# Reading a minibinder's interface with a DUF4259 protein

The binder covers a largely hydrophobic surface of helices and loops, with charged residues around its rim. This surface belongs to a DUF4259 domain-containing protein from Gammaproteobacteria, and the 64-residue minibinder lays two helices across it.

Target sequence: MGTWGKITASLSIDVLSRYEASETCKSLITEDELPSQSIDKLASEGSPFDAVQFICHGLGARDSIFFGVKSLELRNDAWSSLEKLALAASQEWVFEPDEVSRIRAHKLSSRLGLRSGPSWLAEAVFWSGSGSISGVDEEPLLPPEYLYARAVCAAIATSAVLPPWPSDVPGSARFYEQVLTIGRGIVNGSAA

Starting binder: KKKLIKFFKKLYQALSGFLKHIFEYAKTEDNGDKSEAVKELIKFFYKKLRDIKKYIKKLERREK

In silico complex, binder last:
Amino acid sequence: MGTWGKITASLSIDVLSRYEASETCKSLITEDELPSQSIDKLASEGSPFDAVQFICHGLGARDSIFFGVKSLELRNDAWSSLEKLALAASQEWVFEPDEVSRIRAHKLSSRLGLRSGPSWLAEAVFWSGSGSISGVDEEPLLPPEYLYARAVCAAIATSAVLPPWPSDVPGSARFYEQVLTIGRGIVNGSAA
Amino acid sequence: KKKLIKFFKKLYQALSGFLKHIFEYAKTEDNGDKSEAVKELIKFFYKKLRDIKKYIKKLERREK
Repeated sequence: MGTWGKITASLSIDVLSRYEASETCKSLITEDELPSQSIDKLASEGSPFDAVQFICHGLGARDSIFFGVKSLELRNDAWSSLEKLALAASQEWVFEPDEVSRIRAHKLSSRLGLRSGPSWLAEAVFWSGSGSISGVDEEPLLPPEYLYARAVCAAIATSAVLPPWPSDVPGSARFYEQVLTIGRGIVNGSAA
Repeated sequence: KKKLIKFFKKLYQALSGFLKHIFEYAKTEDNGDKSEAVKELIKFFYKKLRDIKKYIKKLERREK
């Protein structure tokens, strides 16, 4: 049973307003376009990453992080033990989002240092919006809106490059092709 | 707010370090497919650093 339309805005221009889209992206998208119409246009006339940014900011936190989990699973053979734990923590949060799993994801991201895709994705979980990003002994602070989406973008963009692909494989381009297939599935309400 | 400024300053430091690492990686690579993805990554983080710096300055002025 698929879920219909996960984009949280009616119009593509409203999704673009959630982040600093390039002037090129803004010029490609007309004021009356629906989000599903814009993804392919951005991927082909912009770049695959332009489409990724649109998808991440168009989805709510849980769905955007799910997109990140599925995307990073494309590289399951490449992650270190700690990175695998971080990715698993993100997946666990997507399955059952609660404060315990959110904080666990943050601890793993802190150990990794925001230098790999799984680290960024676990930080997106921490920034999801359901709880404080300040310390336990500090007054609560909620993350700015859509910060989670920027972190998912960081996770995907970093995973396209690091760890390095073997020199005889066009890994980054193929990775983005597969990522966009996943993203289209999620946006249209079908599991990738 | 002062806590938000602290958060973004810490994030700025982490991103700056990672961007320098990516820059060094880009220098020792490599053309074609990897080059485009690396360019997109650098562009993304560079823009985020600029946006964070501007936002911090905006918040600091609000405090005065």

Every structure here, and every gain, loss or neutral effect, is a computational estimate rather than a measurement. Each step modifies the baseline, the best design so far, and is compared with it. Substitutions are always in the binder.

## Step 1: E40->K

Here E40->K sharply lowers predicted binding. In the binder's second helix, E40 only grazes target S47 and F49, and lysine grazes just S47. So small a contact change hardly explains the loss, though reversing the charge in an already lysine-rich helix may contribute.

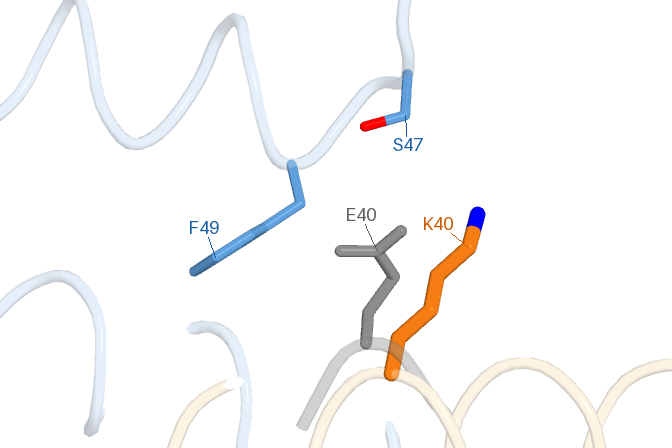
E40->K near target S47 and F49, with the old side chain gray, the new one orange and target residues blue. These views use one predicted model apiece and draw its polar contacts as dashes; only those that persist from model to model count as bonds in the text.

## Step 2: Y25->K

A quick pass on Y25->K suggests it is neutral for predicted binding. The first-helix tyrosine rests against target V161, L162 and P164, while lysine keeps only L162. The ring's wider coverage appears dispensable, but without a gain the baseline retains Y25.

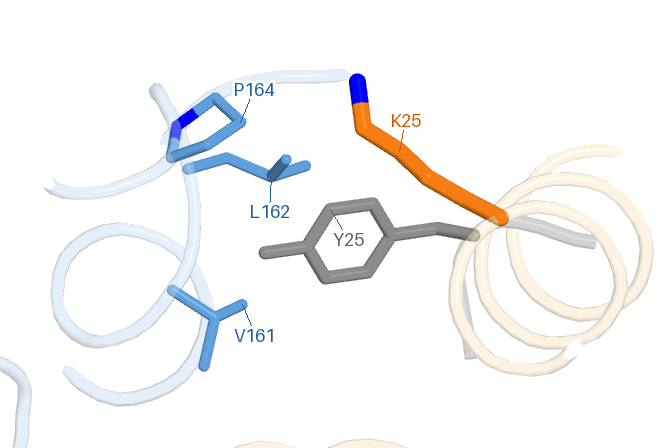
Y25->K beside target V161, L162 and P164.

## Step 3: F7->R and D33->E

Following F7->R and D33->E, the complex shows impaired predicted binding. In the first helix, arginine gives up phenylalanine's contacts with target I133 and L147, keeps W127, touches F126 and hydrogen-bonds to H106. In the second, E33 preserves aspartate's hydrogen bond to the target A173 backbone. Lost hydrophobic packing is a plausible cause, but this pair cannot establish it.

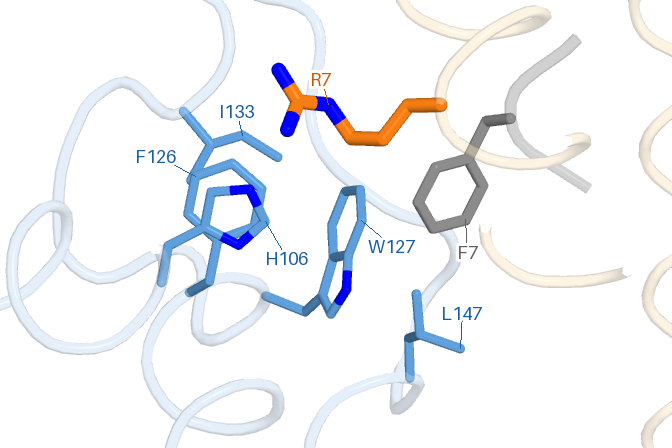
F7->R among target H106, F126, W127, I133 and L147.

## Step 4: L15->Q

Consider L15->Q, which is predicted to worsen binding. Both side chains reach from the first helix to target W120. Glutamine probably pays a price for shielding its polar amide from water without gaining a hydrogen bond to the target.

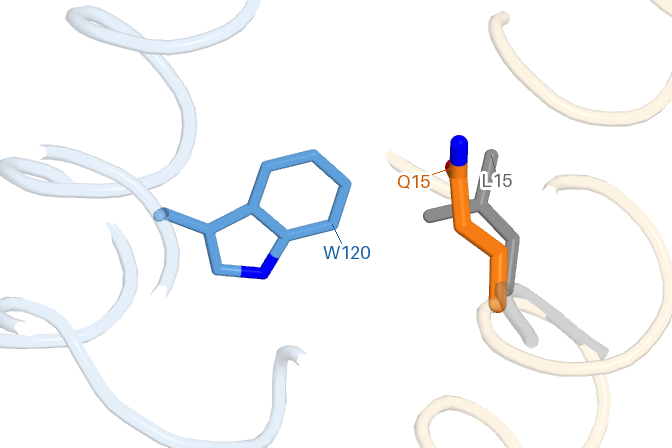
L15->Q beside target W120.

## Step 5: F18->L

Here F18->L lowers predicted binding. The first-helix phenylalanine spans target R115, T158 and L162, whereas leucine touches R115 and W120. Hydrophobicity alone seems insufficient: the ring's reach toward T158 and L162 probably matters.

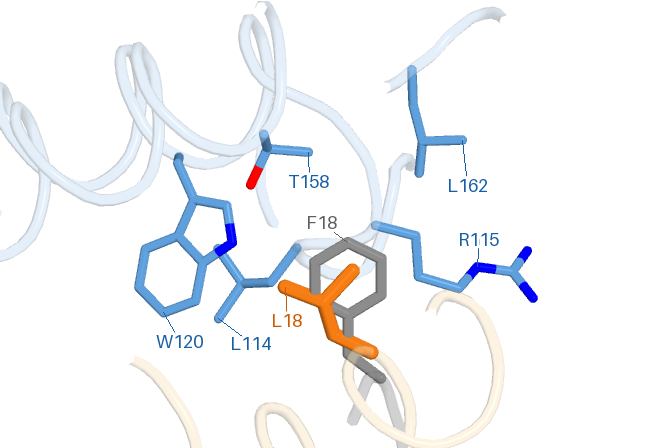
F18->L among target L114, R115, W120, T158 and L162.

## Step 6: L41->I

At a glance, L41->I seems to hurt computed binding. Either isomer packs from the second helix against target A157, T158 and V161, although binder Y25 now loses V161. Isoleucine branches closer to the backbone, which may subtly spoil the fit.

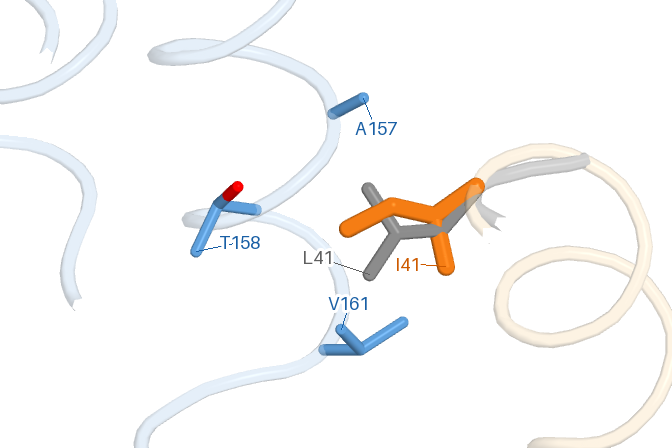
L41->I against target A157, T158 and V161.

## Step 7: L4->F and F7->Y

After L4->F and F7->Y, modelled binding is weaker. Near the start of the first helix, F4 keeps target L141 but trades P144 for I133. Y7 leaves I133 and L147, touches H106 and F126, and hydrogen-bonds to E123 and W127. The new bonds apparently do not repay the rearranged packing, though neither substitution can be blamed individually.

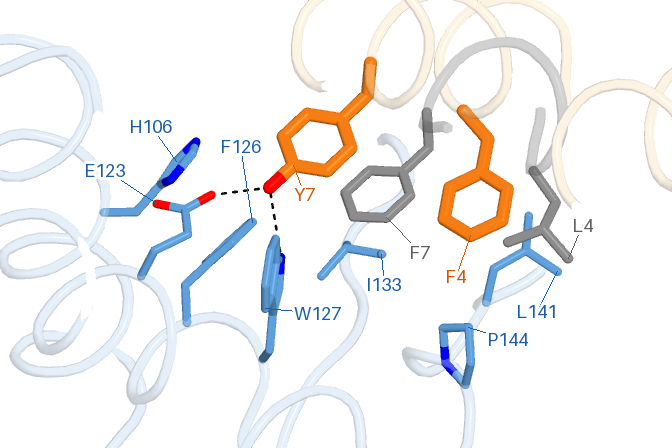
L4->F and F7->Y with target H106, E123, F126, W127, I133, L141 and P144.

## Step 8: L4->W and L11->M

Consider L4->W with L11->M, a pair expected to worsen binding. Tryptophan adds target P143 to leucine's contacts with L141 and P144, while methionine, farther along the first helix, stays on W127. Binder F8 loses P144, so crowding is possible, but the two effects are not separated.

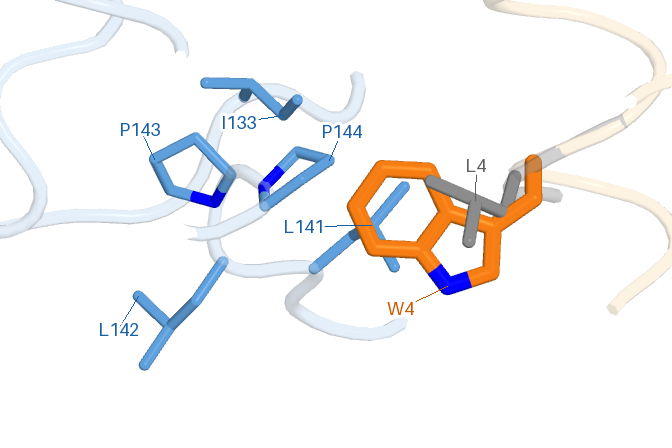
L4->W beside target I133, L141, L142, P143 and P144.

## Step 9: F7->T

Here F7->T greatly lowers predicted binding. Phenylalanine lies against target W127, I133 and L147, while threonine makes no lasting contact. This substitution acts alone, and it suggests that a short, polar side chain leaves an important hydrophobic patch uncovered.

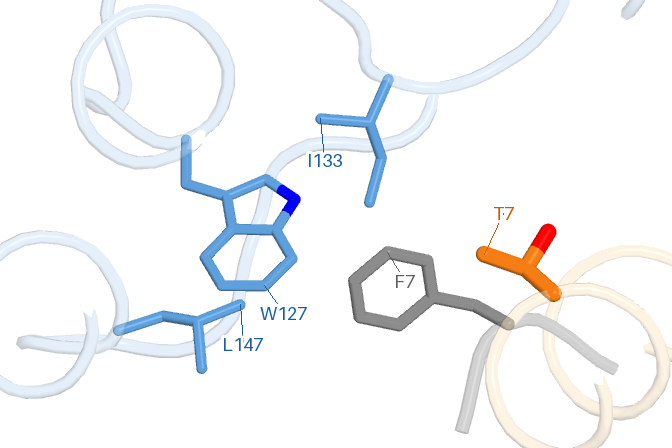
F7->T near target W127, I133 and L147.

## Step 10: K1->M

On a quick look, K1->M seems to help predicted binding. Neither residue at the binder's N-terminal tip touches the target consistently, so the contacts offer no explanation. M1 enters the baseline.

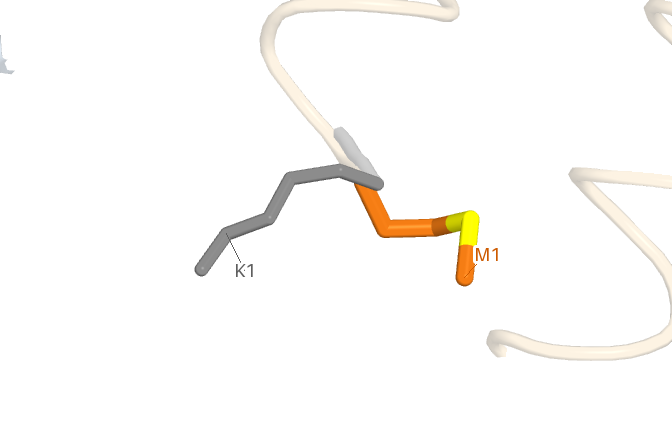
K1->M, with no target residue close enough to be drawn.

## Step 11: F18->R and F44->Y

Following F18->R and F44->Y, the complex shows severely impaired predicted binding. Beforehand, F18 covers target R115, T158 and L162, and second-helix F44 meets F49, Q53, C153 and A154. The variant cannot be placed reliably, so its contacts are unknown. Adding polarity at both largely hydrophobic sites may be too costly, with each share unresolved.

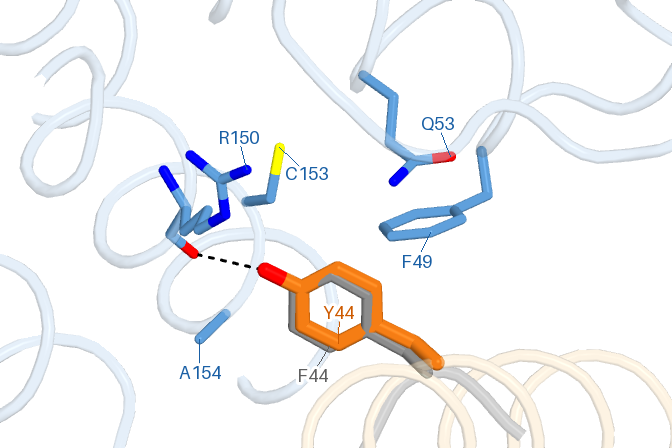
F44->Y with target F49, Q53, R150, C153 and A154.

## Step 12: F7->R

Consider F7->R by itself, which worsens modelled binding. Arginine touches target F126 and hydrogen-bonds to H106 and the I133 backbone, but loses phenylalanine's packing against W127, I133 and L147. As with tyrosine, polar bonds seem a poor exchange for covering this patch.

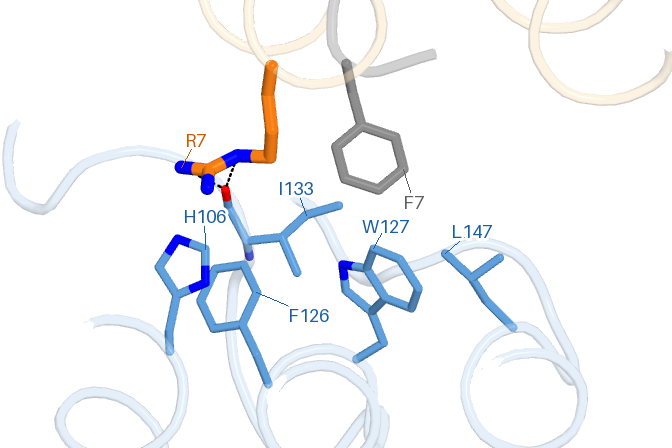
F7->R with target H106, F126, W127, I133 and L147.

## Step 13: E40->A and F44->H

Here E40->A and F44->H together lower predicted binding steeply. Alanine loses glutamate's faint contact with target S47 and F49. The smaller, more polar histidine keeps F49 but drops Q53, C153 and A154, and binder K48 loses a salt bridge to target E20. Poorer packing at 44 may matter, but position 40 has also been sensitive on its own.

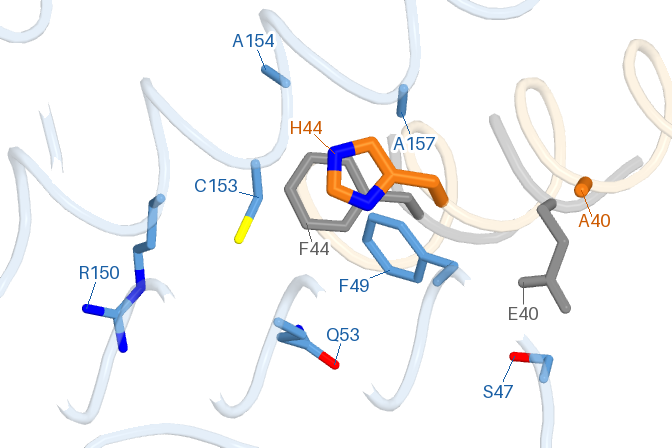
E40->A and F44->H among target S47, F49, Q53, R150, C153, A154 and A157.

## Step 14: L11->F

A quick pass on L11->F points to a large loss of predicted binding. Leucine touches target W127, and phenylalanine touches both W127 and W120. Extra contact need not mean better fit: a rigid ring may be too bulky between these tryptophans.

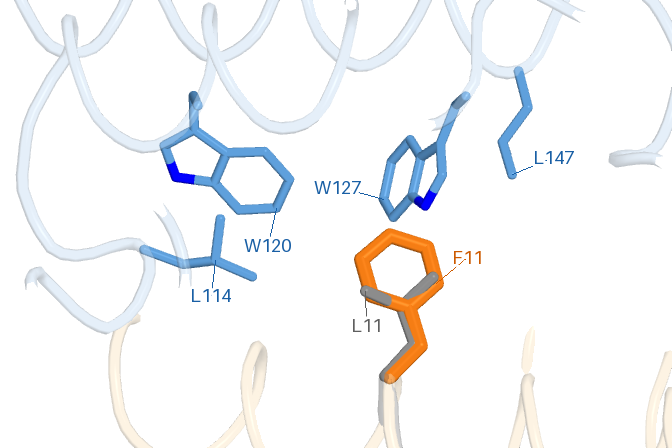
L11->F among target L114, W120, W127 and L147.

## Step 15: L15->A and K47->L

Following L15->A and K47->L, the complex shows improved predicted binding. Alanine only brushes target W120, which binder L11 now contacts. In the second helix, L47 forfeits lysine's hydrogen bond to the target E20 backbone and has no stable partner. A small nonpolar residue at 15 may let the first helix settle without glutamine's polar penalty, but neither substitution earns separate credit. Both join the baseline.

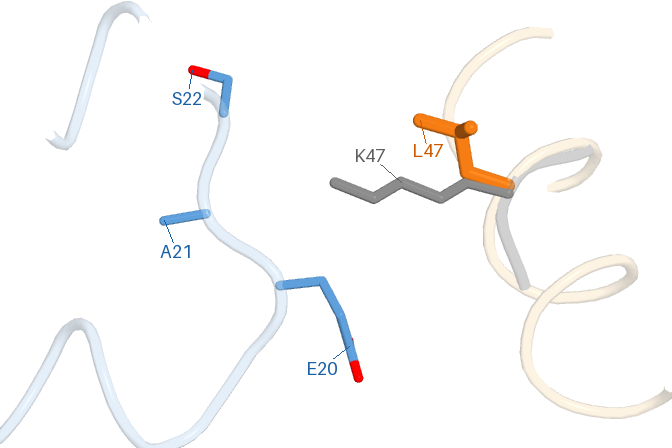
K47->L near target E20, A21 and S22.

## Step 16: K34->A

Consider K34->A, which is predicted to leave binding about the same. Early in the second helix, lysine lies against target W165 and hydrogen-bonds to its backbone. Alanine does neither, suggesting that these contacts add little. The baseline keeps K34.

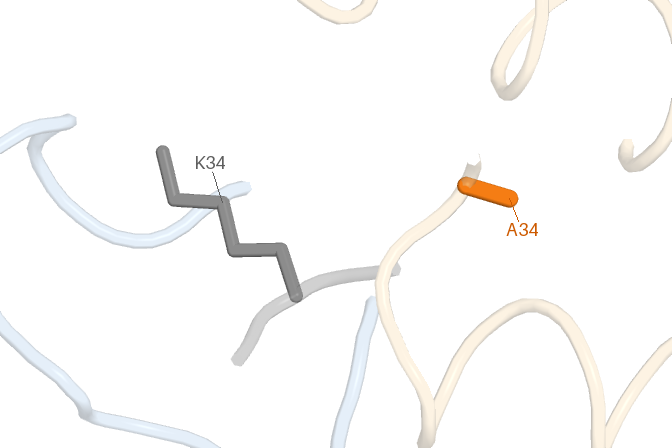
K34->A, with the old binder laid onto the new pose and no target residue close enough to be drawn.

## Step 17: F8->Q

Here F8->Q lowers predicted binding. The first-helix ring packs against target P144, which glutamine scarcely reaches. Binder L4 also loses target L141, and L11 loses W120, so the phenylalanine may help seat its neighbours.

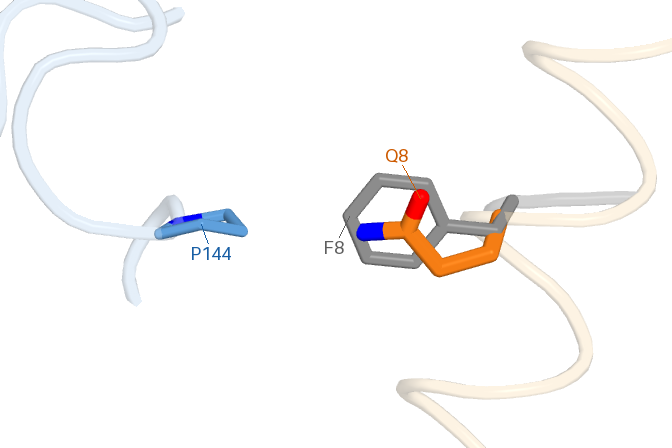
F8->Q beside target P144.

## Step 18: D33->E

At a glance, D33->E seems neutral for computed binding. In this baseline, aspartate only skims target P170 and S172, and glutamate holds no regular contact. Lengthening an acidic side chain at this edge appears to matter little, and D33 stays.

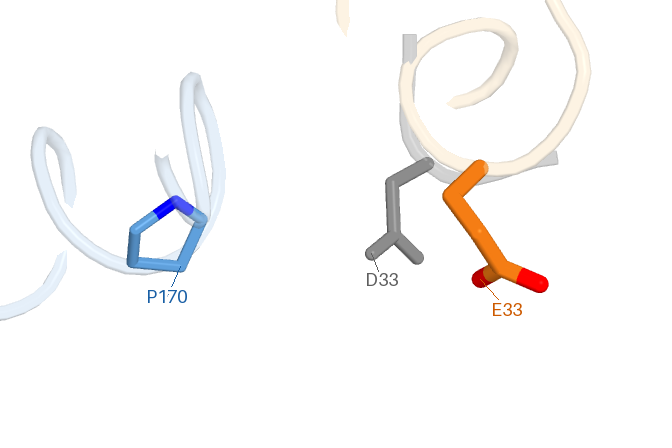
D33->E near target P170.

## What this target wants from a binder

The best design comes from step 15 and carries K1->M, L15->A and K47->L. It is predicted to bind better than the start, with a confidently modelled interface.

Final binder: MKKLIKFFKKLYQAASGFLKHIFEYAKTEDNGDKSEAVKELIKFFYLKLRDIKKYIKKLERREK

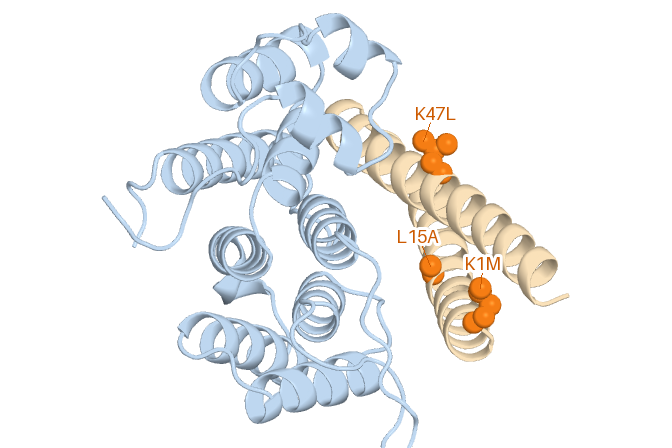
The whole final complex, with the target pale blue, the binder pale orange and side chains that differ from the start as orange spheres.

The predictions favor closely fitted hydrophobic side chains. On the binder's first helix, that means phenylalanine at 7 against target W127, I133 and L147, at 8 against P144, and at 18 across R115, T158 and L162. Leucine suits position 11, beside target W120 and W127.

On the second helix, they favor leucine at 41 against target A157, T158 and V161, and glutamate over lysine at 40, where it hydrogen-bonds to target S47 in the final model. Binder F44, against target F49, C153 and A154, is worth keeping, although it is only ever changed in pairs. Binder V38 and F45 add hydrophobic contacts but remain untested.

Binder positions 25, 33 and 34 tolerate the substitutions tried. The predicted gain from M1 is unexplained, and A15 and L47 are supported only together. The predictions discourage polar replacements at 7, 8 and 15, extra bulk at 11, a shorter reach at 18 and branching near the backbone at 41, even when a substitution brings a new contact or hydrogen bond.